# Editing a minibinder against a DUF4325 domain

A phenylalanine sits in a loop of this target, with a tyrosine and another phenylalanine close by, offering a binder a cluster of aromatic rings to grip. The target is a DUF4325 domain-containing protein from candidate phyla bacteria, possibly just one domain of it. Every structure and binding outcome here is a computed prediction, not a measurement.

Target sequence: MENTVKIKKRYLFFRKEAKKILRDIFKIKNEQKNLKNIYLDFLQVAFISRSFSDELLNTINYLESQGVLVDIINLKPNLKKLINRVEKIKEKIQKETGLGVVDK

Starting binder, 84 residues: PDLLEDILRGRFSQESFTRFVDRLPERLERERPGPSALERKKEAFRARVREIVERHGGEISPEAREALANLQEGHEFFIEEAMQ

Computed backbone of the complex, before any changes:
């Protein structure tokens, strides 16, 4: 796929690594006028932390708000379970704080 | 280990975490620990991280606390894979 960002690191521990992915995507977006889909290829990734996962989900949500759909491909099943758990935790926190809770 | 002390002092990097995790499968393959030994390794590392946090309490920056948690997550993940 022509709009694919290959993740070159075997392990992803820090939020700043997700923020770098965002910057890499914006470089592609600046080079391609009508970019609407990006694929993140996690084939080489053997582990991700919960803090990275949280920031990655924030990054995906932000890009979708900007009209860019982000799909994660080649993600190992045990890592998919981890991301899903982080996503559920984020949704629970949002629900418990309610809509219209203080702006961040 | 030196990495935990480096984290306390703010002297750590993605490369140091990568080296730590890369060496773990090699060590486990060489030692061939049984299931109870693997569980003890997981618990011992968790206890060491807890001891460090308790001993240094308010002196540990939020960044260092997060780094310790991240390292423990990685260690636990690969220990659990070895138990399977």
């Amino acid at each position: 796929m022509e709009n694919t960002v290959k993740i070159k690191k075997r392990y992803l521990f820090f939020r700043k690594e997700a923020k770098k992915i965002l910057r890499d995507i914006f470089k592609i977006k600046n080079e391609q006028k009508n970019l609407k889909n990006i694929y993140l290829d996690f084939l080489q990734v053997a582990f991700i932390s919960r803090s990275f996962s949280d920031e990655l989900l924030n990054t995906i949500n932000y890009l979708e708000s900007q009209g860019v759909l982000v799909d994660i491909i080649n993600l190992k099943p045990n890592l998919k379970k981890l991301i899903n758990r982080v996503e559920k935790i984020k949704e629970k926190i949002q629900k418990e704080t309610g809509l219209g809770v203080v702006d961040k | 280990p030196d990495l935990l002390e480096d984290i306390l002092r703010g002297r750590f990097s993605q490369e140091s975490f990568t080296r730590f995790v890369d060496r773990l499968p090699e060590r486990l393959e060489r030692e061939r620990p049984g299931p109870s030994a693997l569980e003890r390794k997981k618990e011992a590392f968790r206890a060491r991280v807890r001891e460090i946090v308790e001993r240094h309490g308010g002196e540990i920056s939020p960044e260092a606390r997060e780094a310790l948690a991240n390292l423990q997550e990685g260690h636990e993940f690969f220990i659990e894979e070895a138990m399977q």

That phenylalanine is the target's Phe13. The binder approaches its loop mainly with helix 2, while helix 4 also reaches a second target patch running from Phe47 to Ser51. Each step edits the best design so far and is compared with it. Edits are always to the binder.

## Step 1: glutamine 14 to histidine, arginine 65 to leucine

Changing glutamine 14 to histidine and arginine 65 to leucine makes the design rank far lower. Gln14, in helix 2, originally touches the target's Phe14 and hydrogen-bonds to its Glu17, while Arg65, in helix 4, has no lasting contact. The variant cannot be placed reliably on the target, and neither edit can be singled out.

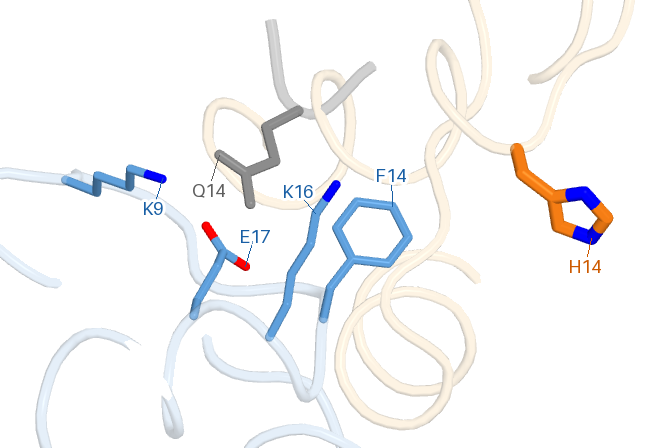
Glutamine 14 to histidine, overlaid on the earlier pose near target Lys9, Phe14 and Glu17, with the old side chain gray, the new one orange and target residues blue. The close-ups each come from a single predicted structure, whose polar contacts are dashed; the text counts only contacts that most of the models share.

## Step 2: glutamate 73 to glutamine

With glutamate 73 changed to glutamine, the design ranks far lower. Glu73, in helix 4, lies against the target's Arg50 and hydrogen-bonds to its backbone. Losing a negative charge beside an arginine could matter, but the variant's pose is too uncertain to tell.

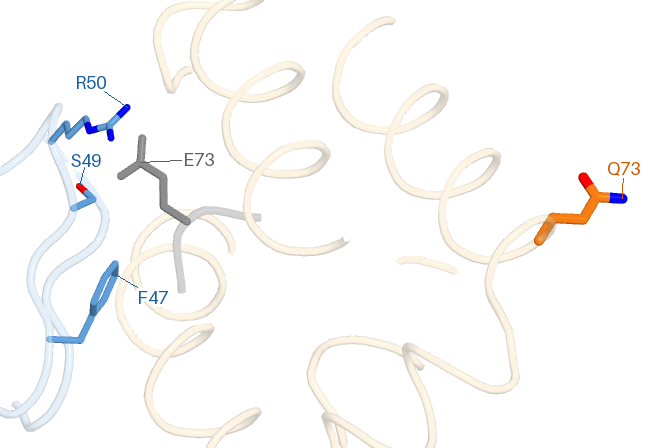
Glutamate 73 to glutamine, overlaid on the earlier pose beside target Phe47, Ser49 and Arg50.

## Step 3: threonine 18 to valine, asparagine 70 to histidine

Threonine 18 to valine, paired with asparagine 70 to histidine, ranks far lower. Thr18, in helix 2, rests on the target's Tyr11. Asn70, in helix 4, links both target patches by hydrogen-bonding to the Phe13 backbone and to Ser51. A ring may fit that junction poorly, though no dependable pose emerges and either edit could be responsible.

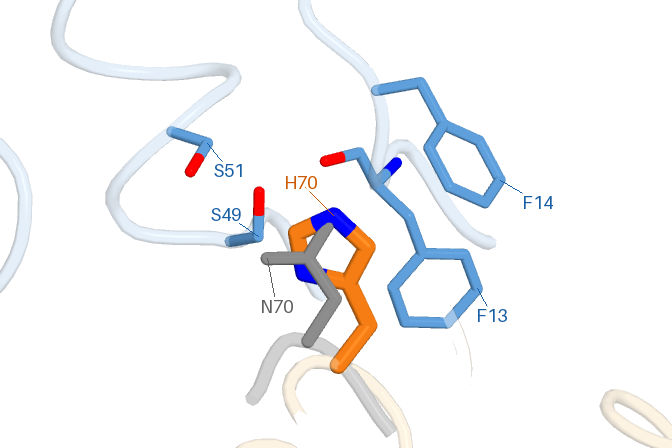
Asparagine 70 to histidine, with target Phe13, Phe14, Ser49 and Ser51.

## Step 4: glycine 74 to alanine

Changing glycine 74 to alanine gives a design that ranks higher. Gly74, in helix 4, only grazes the target's Phe47, whereas alanine's methyl group sits against it. The binder's Gln14 also gains contact with target Phe13. Alanine probably fills a small gap and steadies the helix. The edit is carried forward.

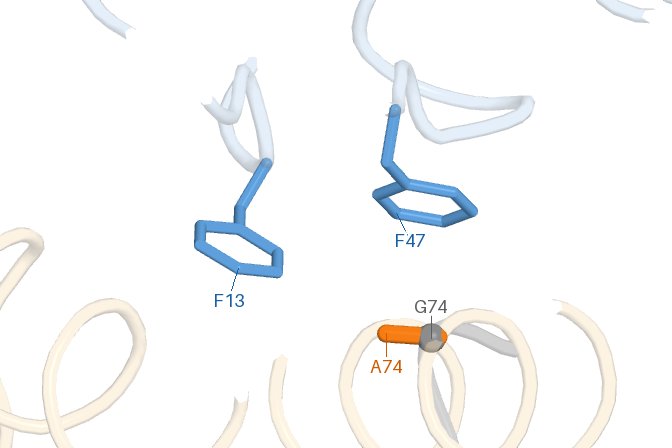
Glycine 74 to alanine, with target Phe13 and Phe47.

## Step 5: phenylalanine 17 to tryptophan, asparagine 70 to glutamine

The design ranks far lower with phenylalanine 17 to tryptophan and asparagine 70 to glutamine. Phe17, in helix 2, nestles against the target's Phe13 and Phe14, and Asn70 bonds to the same loop. Both replacements are larger, so crowding is plausible, but the modelled complex is too uncertain to show it.

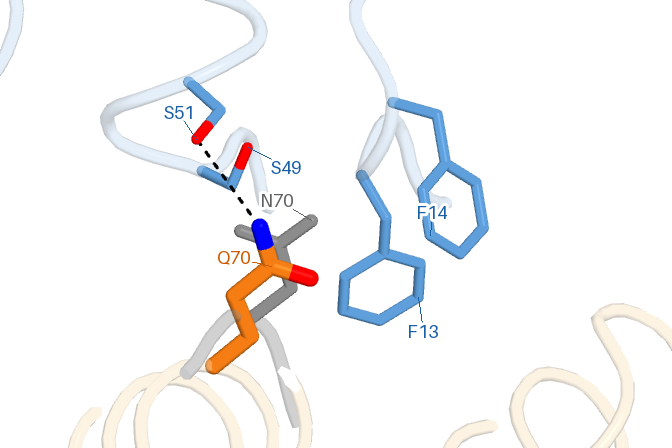
Asparagine 70 to glutamine, with target Phe13, Phe14, Ser49 and Ser51.

## Step 6: phenylalanine 17 to tyrosine, alanine 67 to threonine

Together, phenylalanine 17 to tyrosine and alanine 67 to threonine rank far lower. Tyr17 keeps target Phe13 but trades Phe14 for Tyr11. In helix 4, Thr67 presses on the target's Phe14, which alanine only brushed. The binder's Val21 loses target Phe13, and its Asp22 loses a salt bridge to target Arg10. Either added group might be shifting the fit.

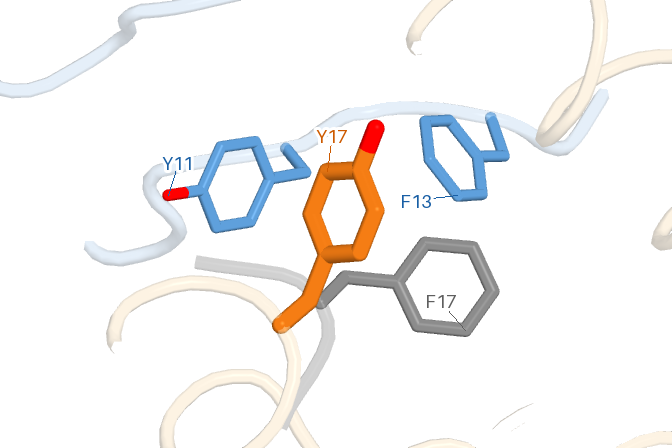
Phenylalanine 17 to tyrosine, with the old binder overlaid on the new pose near target Tyr11 and Phe13.

## Step 7: phenylalanine 17 to methionine

Phenylalanine 17 to methionine ranks about the same. Methionine still meets the target's Phe13 and Phe14, suggesting that a flexible nonpolar chain can stand in for the ring. The binder's Glu66 swaps its salt bridge with target Arg15 for a backbone hydrogen bond. Phe17 stays.

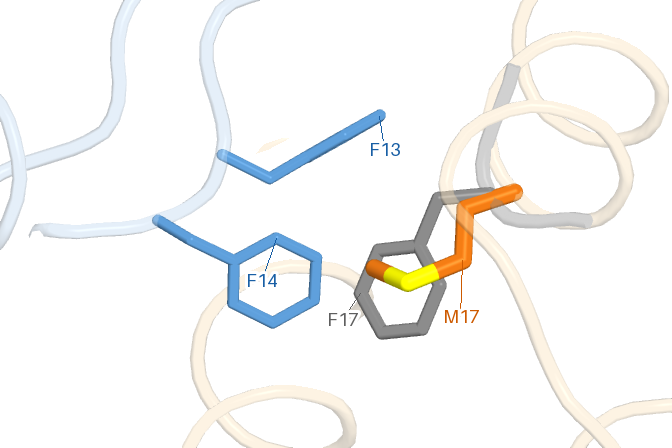
Phenylalanine 17 to methionine, with target Phe13 and Phe14.

## Step 8: glutamine 14 to histidine

On its own, glutamine 14 to histidine ranks higher. In the best design so far, Gln14 touches the target's Lys9 and Phe13 and hydrogen-bonds to the Tyr11 backbone. Histidine keeps the first two and bonds to target Glu17. Its flat, polar ring may suit this mix of aromatic and charged neighbours.

His14 joins Ala74. The drop in step 1 may therefore reflect the edit at 65, or the absence of Ala74.

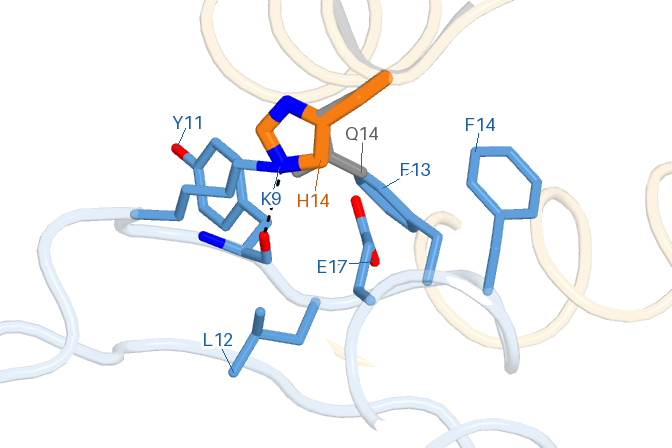
Glutamine 14 to histidine, with target Lys9, Tyr11, Phe13 and Glu17.

## Step 9: phenylalanine 17 to methionine

With His14 in place, phenylalanine 17 to methionine again leaves the ranking about level. Contact with the target's Phe13 and Phe14 holds, and the binder's Glu66 makes the same swap as before. Phe17 is retained.

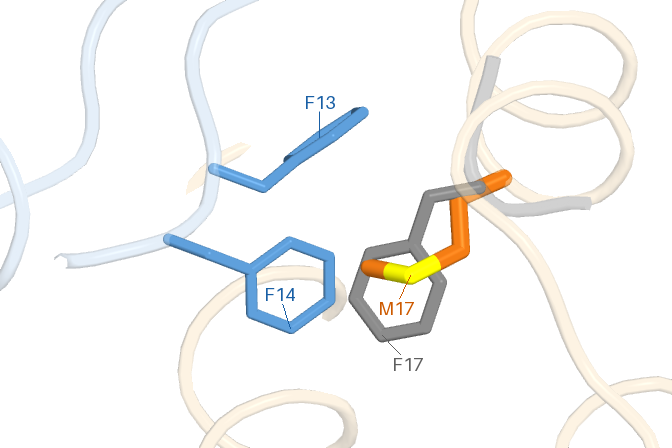
Phenylalanine 17 to methionine, beside target Phe13 and Phe14.

## Step 10: glutamate 73 to leucine

Replacing glutamate 73 with leucine ranks lower. Here Glu73 forms both a salt bridge and a backbone hydrogen bond with the target's Arg50. Leucine touches target Phe47, Ser49 and Arg50 but can make neither bond, and the extra nonpolar contact apparently fails to compensate.

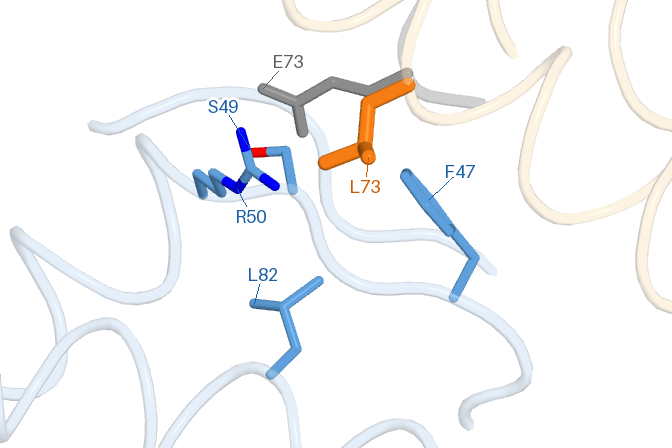
Glutamate 73 to leucine, with target Phe47, Ser49 and Arg50.

## Step 11: glutamate 81 to leucine

Glutamate 81 to leucine ranks roughly level with the best design so far. Glu81, late in helix 4, only skims the target's Asn78 in this model, and leucine finds no regular partner. This edge position seems to contribute little, and glutamate stays.

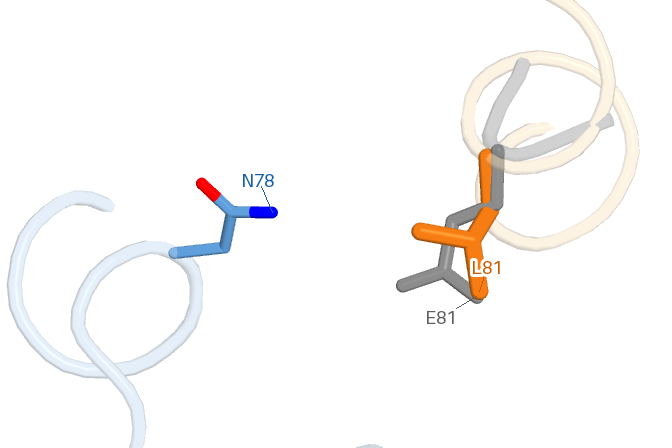
Glutamate 81 to leucine, near target Asn78.

## Step 12: glutamate 73 to isoleucine

After glutamate 73 to isoleucine, the design ranks lower. Isoleucine lies against the target's Phe47 and Arg50 but, like leucine, gives up the salt bridge and the backbone bond. The binder's His14 also loses its bond to target Glu17. The two results suggest that position 73 needs a polar tip.

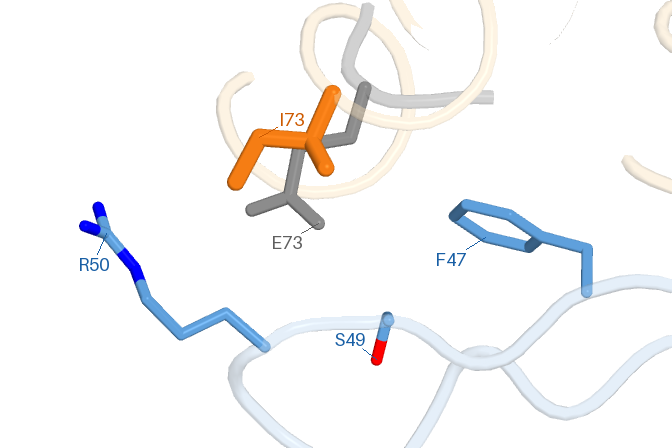
Glutamate 73 to isoleucine, with target Phe47, Ser49 and Arg50.

## Step 13: proline 25 to leucine, glutamate 73 to glutamine

Combining proline 25 to leucine with glutamate 73 to glutamine ranks higher. Gln73 loses the salt bridge but touches the target's Phe47, Ser49 and Arg50, and hydrogen-bonds to the backbones of Ile48 and Arg50. Unlike glutamate, its amide can donate as well as accept. Leu25 just reaches target Tyr11, where proline had no stable contact, and may regularize helix 2.

Both edits are kept, and the credit cannot be divided. Gln73 alone ranked far lower in step 2, so its effect seems to depend on Leu25, Ala74 or His14. The binder's His14 also loses its bond to target Glu17 here, so that bond appears dispensable.

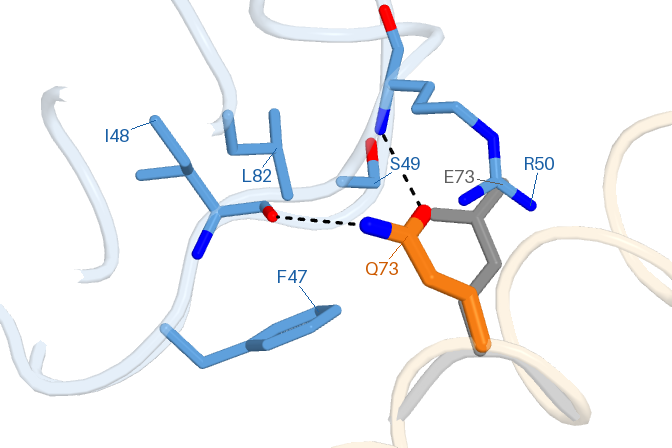
Glutamate 73 to glutamine, with target Phe47, Ile48, Ser49 and Arg50.

## Step 14: alanine 74 to leucine, phenylalanine 77 to serine

Alanine 74 to leucine plus phenylalanine 77 to serine ranks far lower. Leu74 reaches target Phe13 as well as Phe47. Phe77, further along helix 4, covers the target's Phe47, Asn78 and Leu79, whereas serine keeps only Phe47. The binder's Glu66 also loses its bond to target Ser51. Crowding at 74, lost coverage at 77, or both could explain the drop.

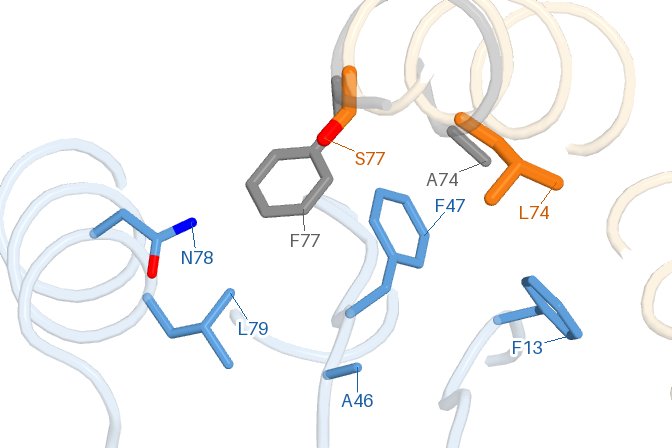
Phenylalanine 77 to serine and alanine 74 to leucine, with target Phe13, Phe47, Asn78 and Leu79.

## Step 15: valine 21 to leucine, phenylalanine 77 to tyrosine

The ranking hardly moves with valine 21 to leucine and phenylalanine 77 to tyrosine. Leu21, in helix 2, retains the target's Tyr11 and Phe13, and Tyr77 retains its Phe47, Asn78 and Leu79. These conservative edits seem to do the same jobs, and neither is adopted.

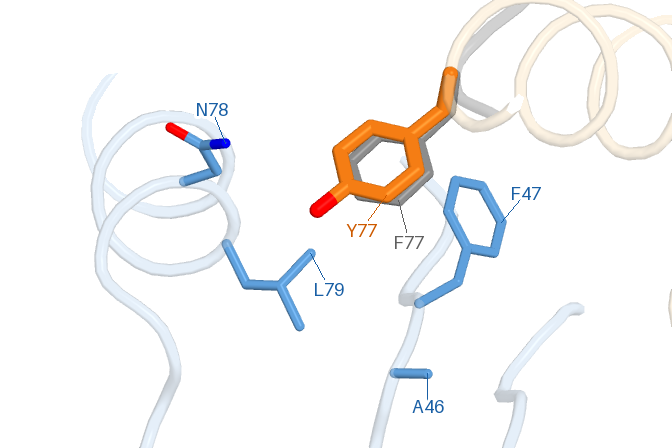
Phenylalanine 77 to tyrosine, with target Phe47, Asn78 and Leu79.

## Step 16: asparagine 70 to histidine

Made alone, asparagine 70 to histidine ranks far lower. Histidine preserves the hydrogen bond to the target's Phe13 backbone and adds contact with Phe14, but it merely touches Ser51 where asparagine bonded to it. The binder's Glu66 also loses close contact with target Arg15 and Ser51. A compact amide probably bridges the patches best, consistent with steps 3 and 5.

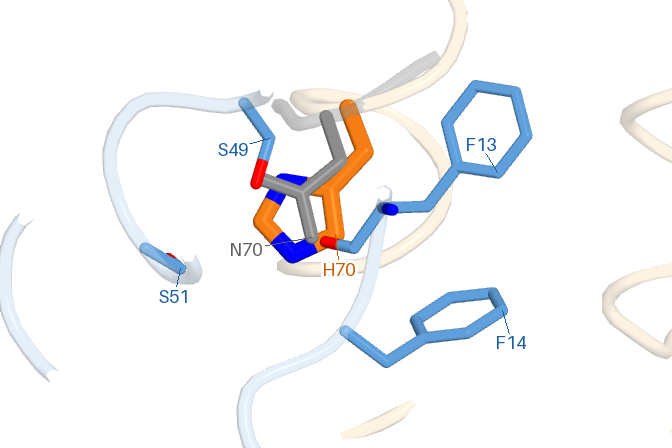
Asparagine 70 to histidine, among target Phe13, Phe14, Ser49 and Ser51.

## Step 17: phenylalanine 17 to isoleucine, threonine 18 to phenylalanine

With phenylalanine 17 to isoleucine and threonine 18 to phenylalanine, the design ranks far lower. Ile17 still touches target Phe13 and Phe14, and Phe18 still touches target Tyr11. However, the binder's Phe12 loses target Phe14, and its His14 loses target Lys9 and a bond to the Tyr11 backbone. The changed shapes may disturb how helix 2 sits, though their effects cannot be separated.

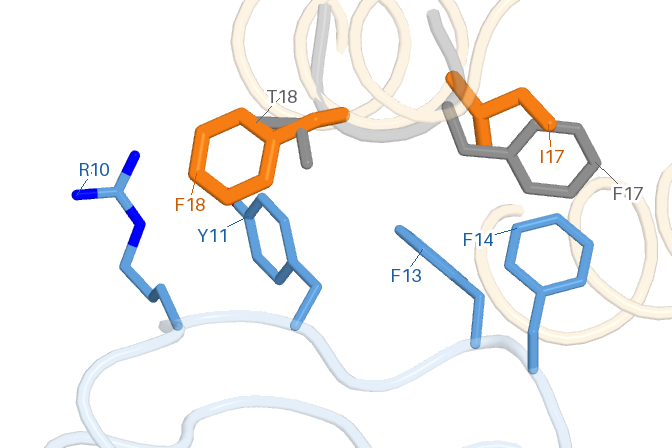
Threonine 18 to phenylalanine and phenylalanine 17 to isoleucine, with target Arg10, Tyr11, Phe13 and Phe14.

## The final design

The best design overall comes from step 13 and carries His14, Leu25, Gln73 and Ala74. It ranks far higher than the start, and its interface is predicted with confidence.

Final binder: PDLLEDILRGRFSHESFTRFVDRLLERLERERPGPSALERKKEAFRARVREIVERHGGEISPEAREALANLQQAHEFFIEEAMQ

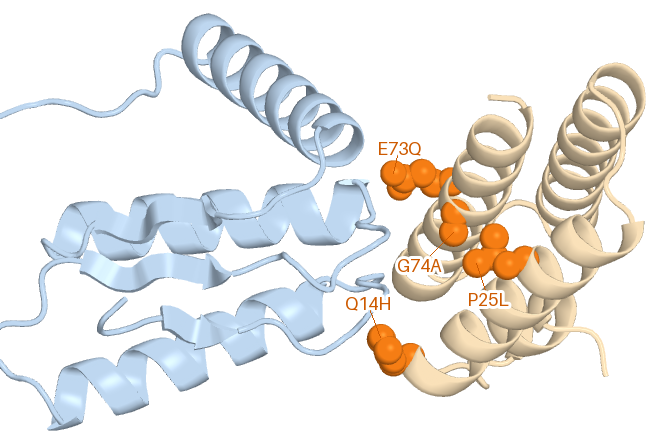
The whole final complex, with the target pale blue, the binder pale orange and side chains that differ from the start as orange spheres.

## What this target wants

Against the target's Tyr11, Phe13 and Phe14, the predictions favor closely fitted nonpolar side chains: phenylalanine or methionine at binder position 17, and valine or leucine at 21. Around them, histidine is preferred at 14, Thr18 rests on target Tyr11, and Asp22 pairs with target Arg10.

At the target's Phe47, the models favor alanine at binder position 74 and an aromatic ring at 77, next to the binder's Phe78. Polar groups complete the interface. The binder's Asn70 bridges the target's Phe13 backbone and Ser51, and its Glu66 engages target Arg15 and Ser51. Position 73 needs to hydrogen-bond to the target backbone around Arg50, with glutamine favored only alongside the other retained edits.

The predictions argue against larger side chains at 70 and purely nonpolar ones at 73. Tryptophan, tyrosine or isoleucine at 17, phenylalanine at 18, leucine at 74 and serine at 77 also call for caution, although each was tried only as part of a pair.